# Mutations in a helical minibinder against a putative nickel-responsive regulator

The starting design was an 81-residue minibinder that laid its second helix across the β-strands of its target, a putative nickel-responsive regulator from Bacteroidota. Every structure and every effect on binding described here was a computed prediction, plausible perhaps, but never measured.

Target sequence: MSLKRFGVSLEDNLLESLDQYVNENGFANRSQAIRFLVEKNVAEKKWQCNHIVAGTIILMYDQVKKEIASRIADIQQNYQDVILSSSQYYVNRNFCLHIATVMGTAYRLTELSDRLTTIKGLKHGKLVMSRAD

Starting design: GEEELIERYAEVARERAESLRRLPRLLRRQRRVARDGGEEEEIRVFLEVHETQALIAVAALVMRRLFAARERVRRERRRRQ

Structure prediction before any mutation:
């Protein structure tokens, strides 16, 4: 198993909080505490994201930006298992509204939504969801 | 259990009803803005209408799943009795 080293800069109050956490929980050093926090966060995310949700992802973009439409298609190819339907609407000849209806684990829908809504150049991006289990 | 499914169905149904009440007002506003509004307001209303319709559709889908889950629990209980 390979270990990597890095440096971290924190505000004074956050560093004090970390050192208090190290002491209160009996960690040998800051690195041990940080490893524990990262492992805990990963485990908690897996637990929180096991529920089935239904949702709609709503994206708006300038229709002349063909690269955005291509990027949406590329990302959605990897998520066909959660996509129930996909539709496109046009507003005043300038903008495309892309709507995808989705159902799957909260983790997988959040992953899809994060990839879609962070596409550079979007005018609007949003996930609407509700727990379905 | 069955009680949790009933509660969640009711919660989602209330959310859907709220969205259904908002939609006619949004559609009337959309018509006014198409007649008298600027481009920015037209886009904003268009987004609100579609977001509200999406909430209604998602709620309906969730309610169907919860109802089906509840019926499975009821059928299993009857078979055991």
């Amino acid at each position: 198993m390979s270990l990597k080293r890095f440096g971290v800069s924190l505000e004074d109050n956050l560093l004090e909080s970390l050192d208090q956490y190290v002491n209160e929980n009996g960690f040998a050093n800051r690195s041990q505490a940080i490893r524990f926090l990262v492992e805990k966060n990963v485990a908690e995310k897996k637990w929180q994201c096991n529920h089935i949700v239904a949702g709609t992802i709503i994206l708006m973009y300038d229709q002349v930006k063909k690269e955005i439409a291509s990027r949406i298609a590329d990302i959605q190819q990897n998520y066909q298992d959660v996509i129930l339907s996909s539709s496109q609407y046009y507003v005043n000849r300038n903008f495309c509204l892309h709507i995808a209806t989705v159902m799957g684990t909260a983790y997988r829908l959040t992953e899809l939504s994060d990839r879609l809504t962070t596409i550079k150049g979007l005018k609007h991006g949003k996930l609407v969801m509700s727990r379905a289990d | 259990g069955e009680e949790e499914l009933i509660e969640r169905y009711a919660e989602v149904a209330r959310e859907r009803a709220e969205s259904l009440r908002r939609l006619p007002r949004l559609l009337r506003r959309q018509r006014r803005v198409a007649r008298d509004g600027g481009e920015e307001e037209e886009i904003r209303v268009f987004l609100e209408v579609h977001e509200t319709q999406a909430l209604i559709a998602v709620a309906a889908l969730v309610m169907r799943r919860l109802f089906a889950a509840r019926e499975r629990v009821r059928r299993e209980r009857r078979r055991r009795q």

At one end of that helix, the binder's Ile43, Phe46, Leu47 and His50 covered a largely hydrophobic patch around the target's Met60, Val91, Phe95 and Leu97. Binder Glu51 formed a salt bridge with target Lys126. Farther along, the binder's Ala54, Leu55, Val58, Leu61, Val62 and Arg65 continued over the strands to the target's C-terminal tail, which Arg8 also reached from the binder's first helix.

Each mutant was compared with its parent, the best design up to that point. Mutations always refer to the binder.

## L61Y

The modelled interface deteriorated with L61Y. Leucine had rested against target Ala54 and Met103, whereas tyrosine traded Ala54 for Leu84. Nearby, binder Val62 lost target Ser130 and Arg131, and binder Arg65 lost its hydrogen bond to the tail, suggesting that the bulky ring displaced this end of the helix.

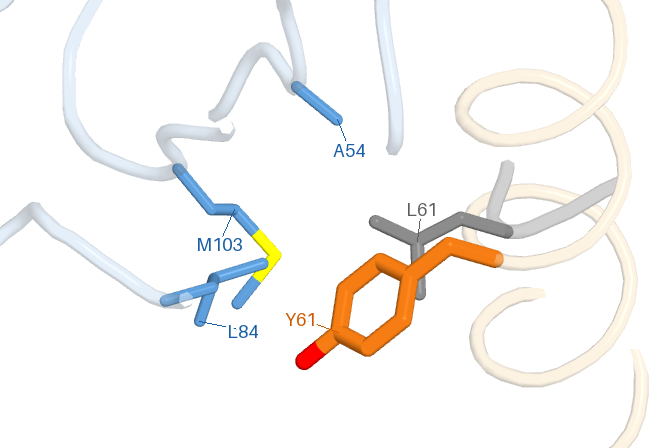
L61Y beside target Ala54, Leu84 and Met103, with the old side chain in gray, the new one in orange and target residues in blue. Here and below, any dashes link polar atoms that lie close in one sampled model; the text counts only contacts that most of the models share.

## E39A

E39A made little computed difference. Glutamate had hydrogen-bonded to target Asn92 and Asn94, and alanine found no lasting partner. Those peripheral bonds probably offered little advantage over bonds to water.

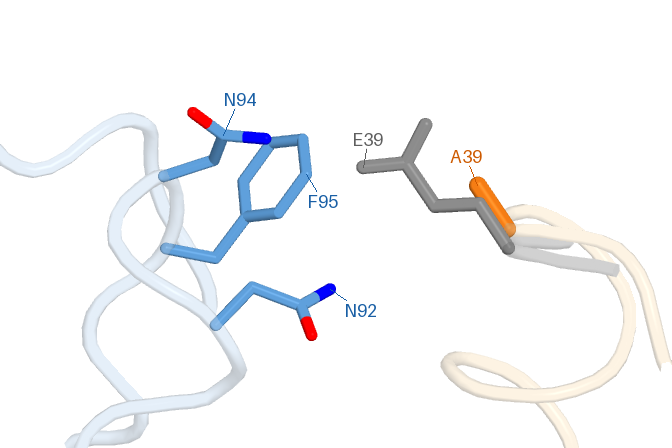
E39A near target Asn92, Asn94 and Phe95.

## A54S

With A54S, the modelled interface held steady. Serine sat against target Thr56 as alanine had, so there appeared to be room for a small hydroxyl group, though no reward for it.

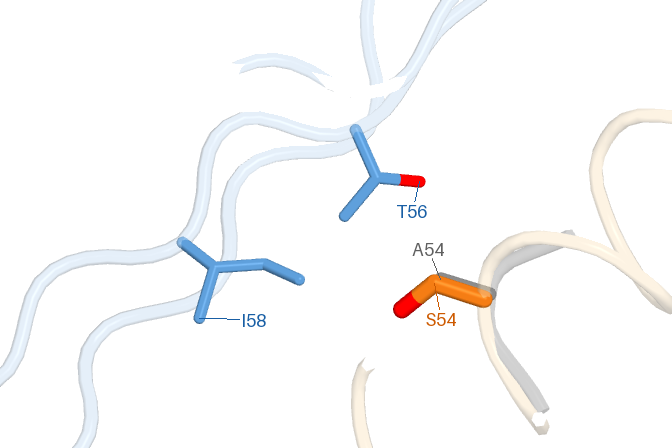
A54S with target Thr56 and Ile58.

## R8D

R8D was computed to be strongly unfavorable. Arginine had hydrogen-bonded to the backbone of target Asp133, despite lying near the positive target Arg131. With aspartate, the binder could no longer be placed reliably. A short acid cannot donate that bond and may have been repelled by Asp133.

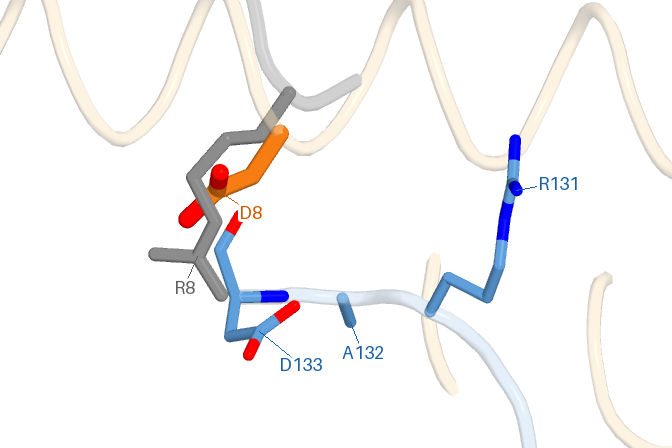
R8D by target Arg131, Ala132 and Asp133.

## H50D

The modelled interface deteriorated sharply with H50D. Histidine had nestled among target Tyr89, Leu97 and Ile99, while the mutant had no dependable binding arrangement. Aspartate likely removed the ring's packing and put a charge where water could not easily stabilize it.

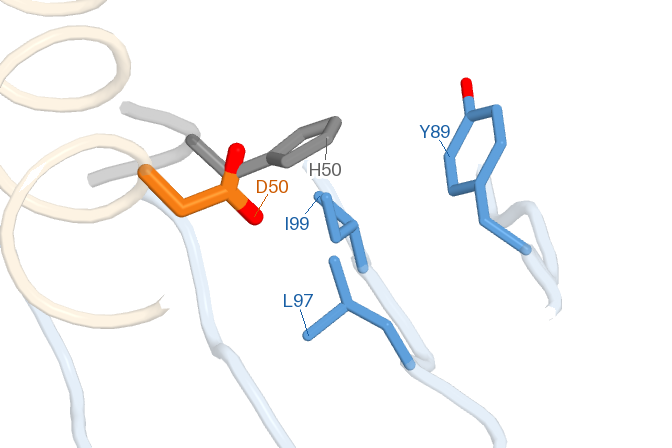
H50D with target Tyr89, Leu97 and Ile99.

## A54T

A54T came out as unfavorable in the prediction. Threonine kept target Thr56 and added Ile99, and binder Glu4 gained a salt bridge to target Arg131. However, binder Leu61 lost target Ala54, and binder Val62 lost target Ser130 and Arg131. Since serine was tolerated, threonine's extra methyl group may have wedged the helix out of position.

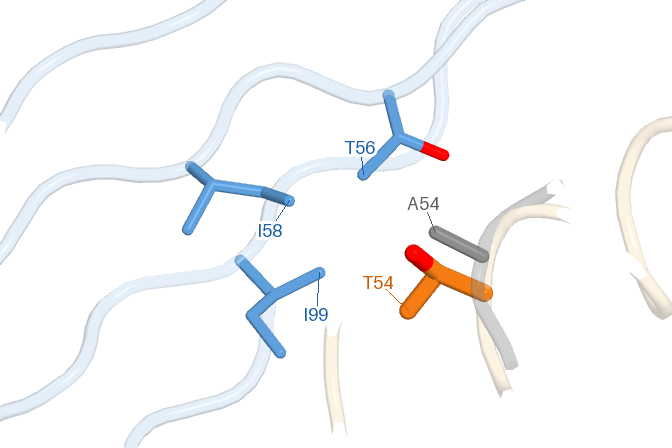
A54T among target Thr56, Ile58 and Ile99.

## L66F

L66F was computed to be neutral. Leucine had only grazed target Ala132 and Asp133, and phenylalanine lay more fully against both. Extra contact with a chain end, which is often mobile, apparently counted for little.

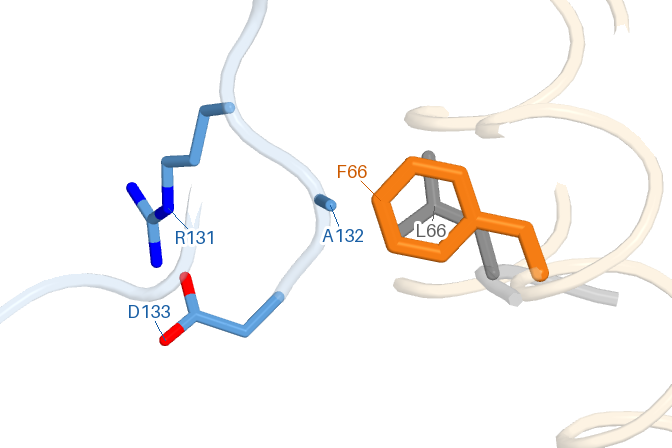
L66F alongside target Arg131, Ala132 and Asp133.

## L61F

Under L61F, the modelled interface deteriorated. Phenylalanine touched target Ala54 and Met103 just as leucine had, so the contacts did not explain the result. Together with L61Y, it suggested that a rigid aromatic ring fitted poorly here.

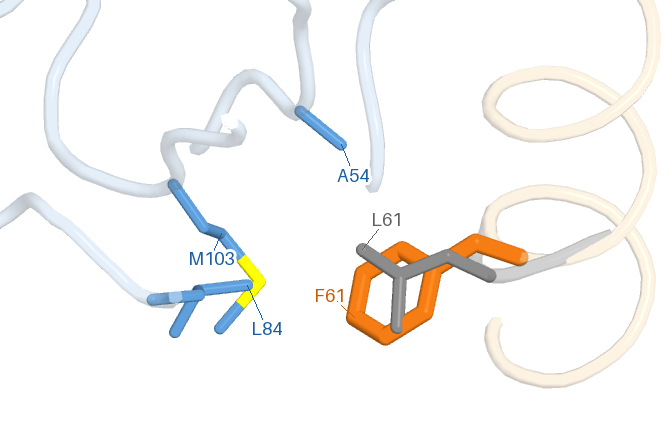
L61F with target Ala54, Leu84 and Met103.

## R65M

R65M left the modelled interface about as good as the parent's. Methionine preserved the packing against target Met103 and Ala132 but gave up the hydrogen bond to the Ala132 backbone. Arginine's hydrocarbon stem therefore seemed more useful than its charged tip.

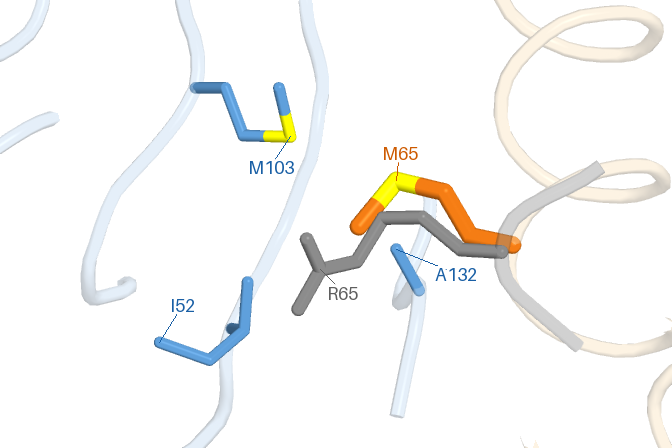
R65M near target Ile52, Met103 and Ala132.

## V62R

The computed effect of V62R was severely unfavorable. Valine had fitted against target Ser130, Arg131 and Ala132, and with arginine the binder's placement became uncertain. Crowding and repulsion from Arg131 were both plausible causes.

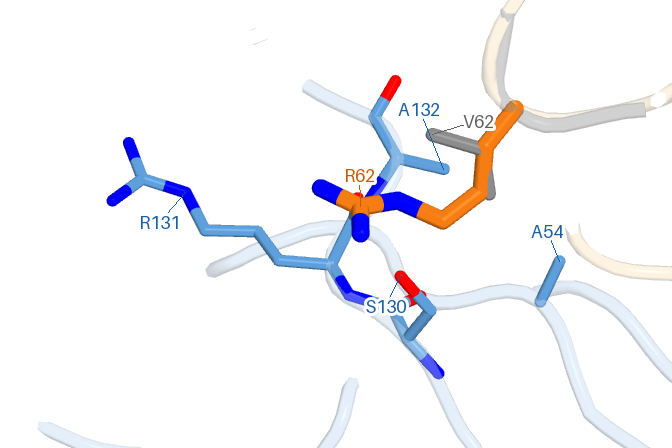
V62R overlaid on the parent's pose, with target Ala54, Ser130, Arg131 and Ala132.

## L47F

The modelled interface neither improved nor deteriorated with L47F. Phenylalanine retained leucine's target partners, Met60 and His124, and added Ile58, Leu97 and Lys126, while binder Glu40 gained a salt bridge to target Lys123. A wider set of contacts did not by itself make a better design.

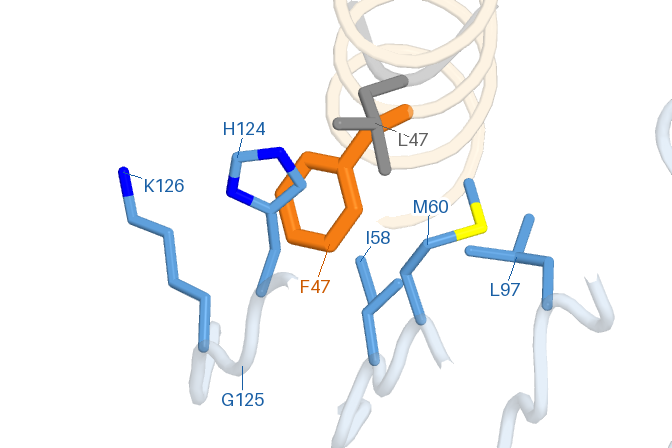
L47F amid target Ile58, Met60, Leu97, His124 and Lys126.

## I43L

I43L brought no appreciable computed change. Leucine kept target Met60 and Phe95 and also reached Val91 and Lys123. This site seemed to accept either aliphatic shape.

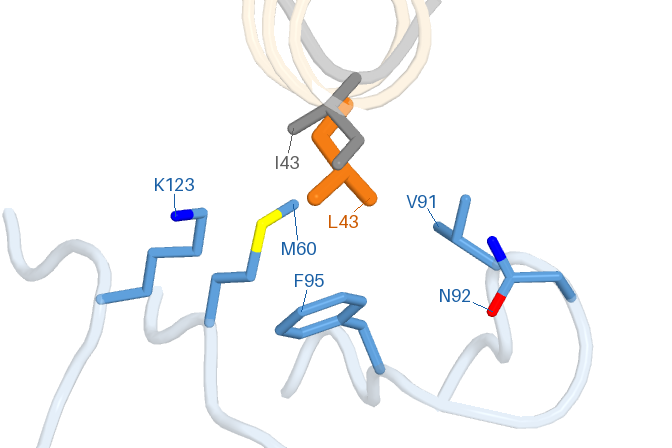
I43L with target Met60, Val91, Phe95 and Lys123.

## R8E

R8E made the modelled interface deteriorate drastically. Where arginine had bonded to the backbone of target Asp133, glutamate left the binder without a trustworthy position. The longer acid fared like aspartate, implicating charge or the loss of arginine's hydrogen bonding, even though target Arg131 might have looked like a natural partner.

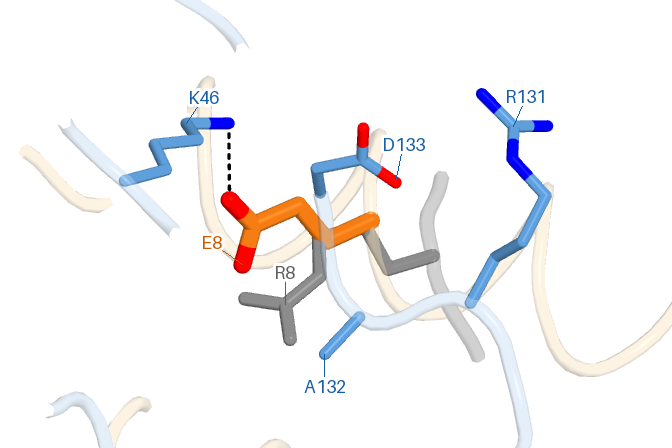
R8E with target Lys46, Arg131, Ala132 and Asp133.

## E39H

In the prediction, E39H was on a par with the parent. Histidine exchanged the hydrogen bonds to target Asn92 and Asn94 for packing against Phe95. As with alanine, this position appeared permissive.

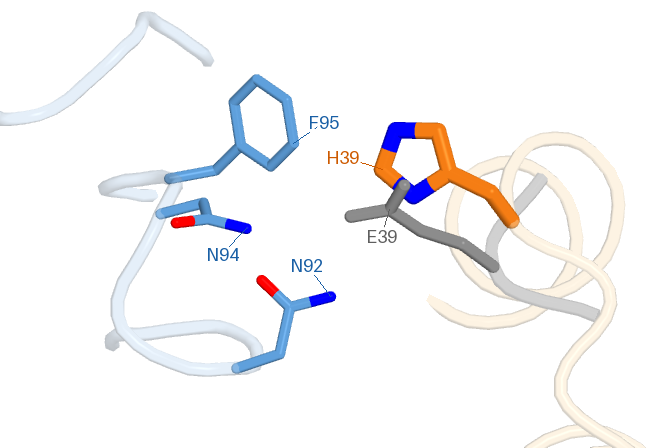
E39H beside target Asn92, Asn94 and Phe95.

## L66K

L66K was computed to be unfavorable, leaving the starting design still the parent. Lysine replaced leucine's glancing contact with a hydrogen bond to the backbone of target Asp133, but binder Val62 lost target Ser130 and binder Arg65 lost target Met103. The new bond may have come at the expense of neighboring packing.

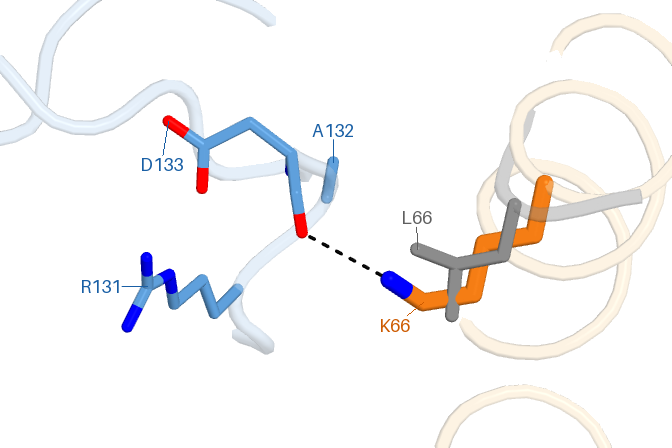
L66K by target Arg131, Ala132 and Asp133.

## L55E

The modelled interface improved with L55E, and this mutant became the parent. Leucine had packed against target Val128, which glutamate merely brushed, so the contacts offered no clear explanation. A partly exposed position may have suited a polar side chain, or an acid may have helped balance the arginine-rich binder.

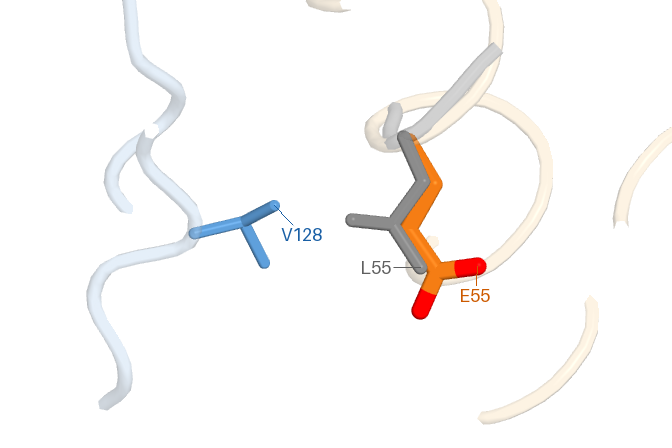
L55E next to target Val128.

## F46L

F46L, added to L55E, was computed to be favorable and was carried forward. In the parent, phenylalanine had touched target Tyr89, Val91 and Leu97. Leucine kept only Val91, and binder His50 lost Tyr89. In return, binder Glu51, Ala54 and Val58 gained packing against target Lys126, Val128 and Ser130, respectively. The smaller side chain probably let the middle of the helix settle more closely.

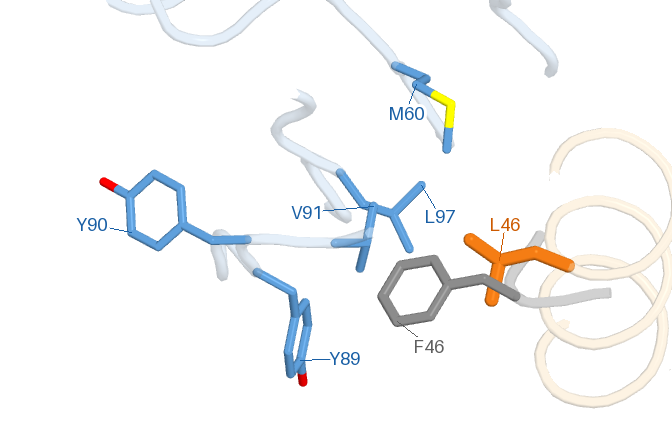
F46L with target Met60, Tyr89, Val91 and Leu97.

## L61M

Adding L61M to L55E+F46L improved the modelled interface, giving a new parent. Methionine retained leucine's contacts with target Ala54 and Met103 and extended to Thr101. Its flexible, unbranched chain presumably followed a surface that the aromatic rings had matched poorly.

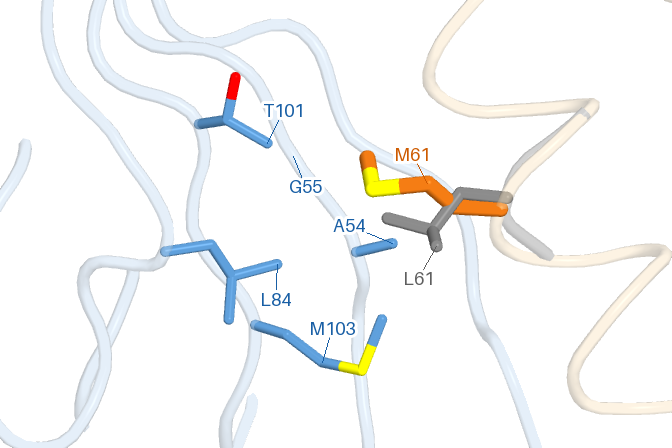
L61M among target Ala54, Leu84, Thr101 and Met103.

## E42L

E42L was unfavorable in the computation and was not kept. Glutamate had had no consistent target partner, and leucine scarcely reached target Asn92. At the far end, binder Leu66 lost target Asp133, and binder Arg8 no longer lay close to target Arg131. The cause was unclear, though an exposed leucine would have sacrificed a well-solvated charge for almost no packing.

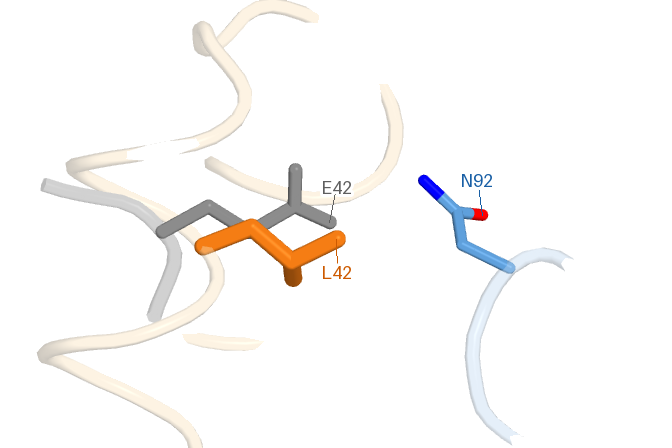
E42L near target Asn92.

## L55E+F46L+L61M

The best design combined L55E+F46L+L61M. Its modelled interface was greatly improved over that of the starting design and was predicted with confidence.

Final design: GEEELIERYAEVARERAESLRRLPRLLRRQRRVARDGGEEEEIRVLLEVHETQAEIAVAAMVMRRLFAARERVRRERRRRQ

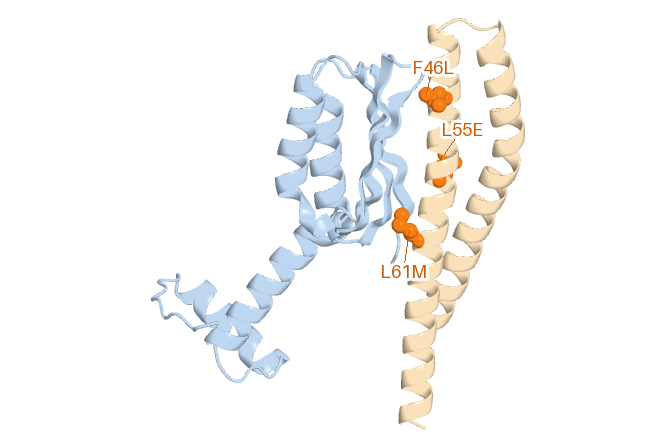
The final complex, with the target in pale blue, the binder in pale orange and the side chains of L55E+F46L+L61M as orange spheres.

## What this target wants from a binder

The predictions favored a helix lying closely along the target's strands, with mostly modest, nonpolar side chains on its contact face. Binder Ile43, Leu46, Leu47 and His50 covered the patch around target Met60, Val91 and Leu97, while binder Glu51 paired with target Lys126. Leucine was preferred to phenylalanine at binder position 46, whereas positions 43 and 47 each tolerated another hydrophobic shape.

Along the rest of the binder's helix, the predictions favored alanine or serine at 54, glutamate over leucine at 55, and flexible methionine at 61. Compact valines served at 58 and 62, and a long arginine or methionine at 65. Binder Arg8 held the target's C-terminal segment, hydrogen-bonding in the final model to Ser130 and the backbone of Arg131. Binder Glu51 and Val58 were never varied, so their roles were inferred from contacts alone.

The binder changes most strongly disfavored were acids at 8, aspartate at 50 and arginine at 62. The predictions also argued against aromatic rings at 61, threonine at 54, lysine at 66 and leucine at 42. A new local contact was a poor guide to predicted binding, especially when the rest of the helix lost packing in exchange.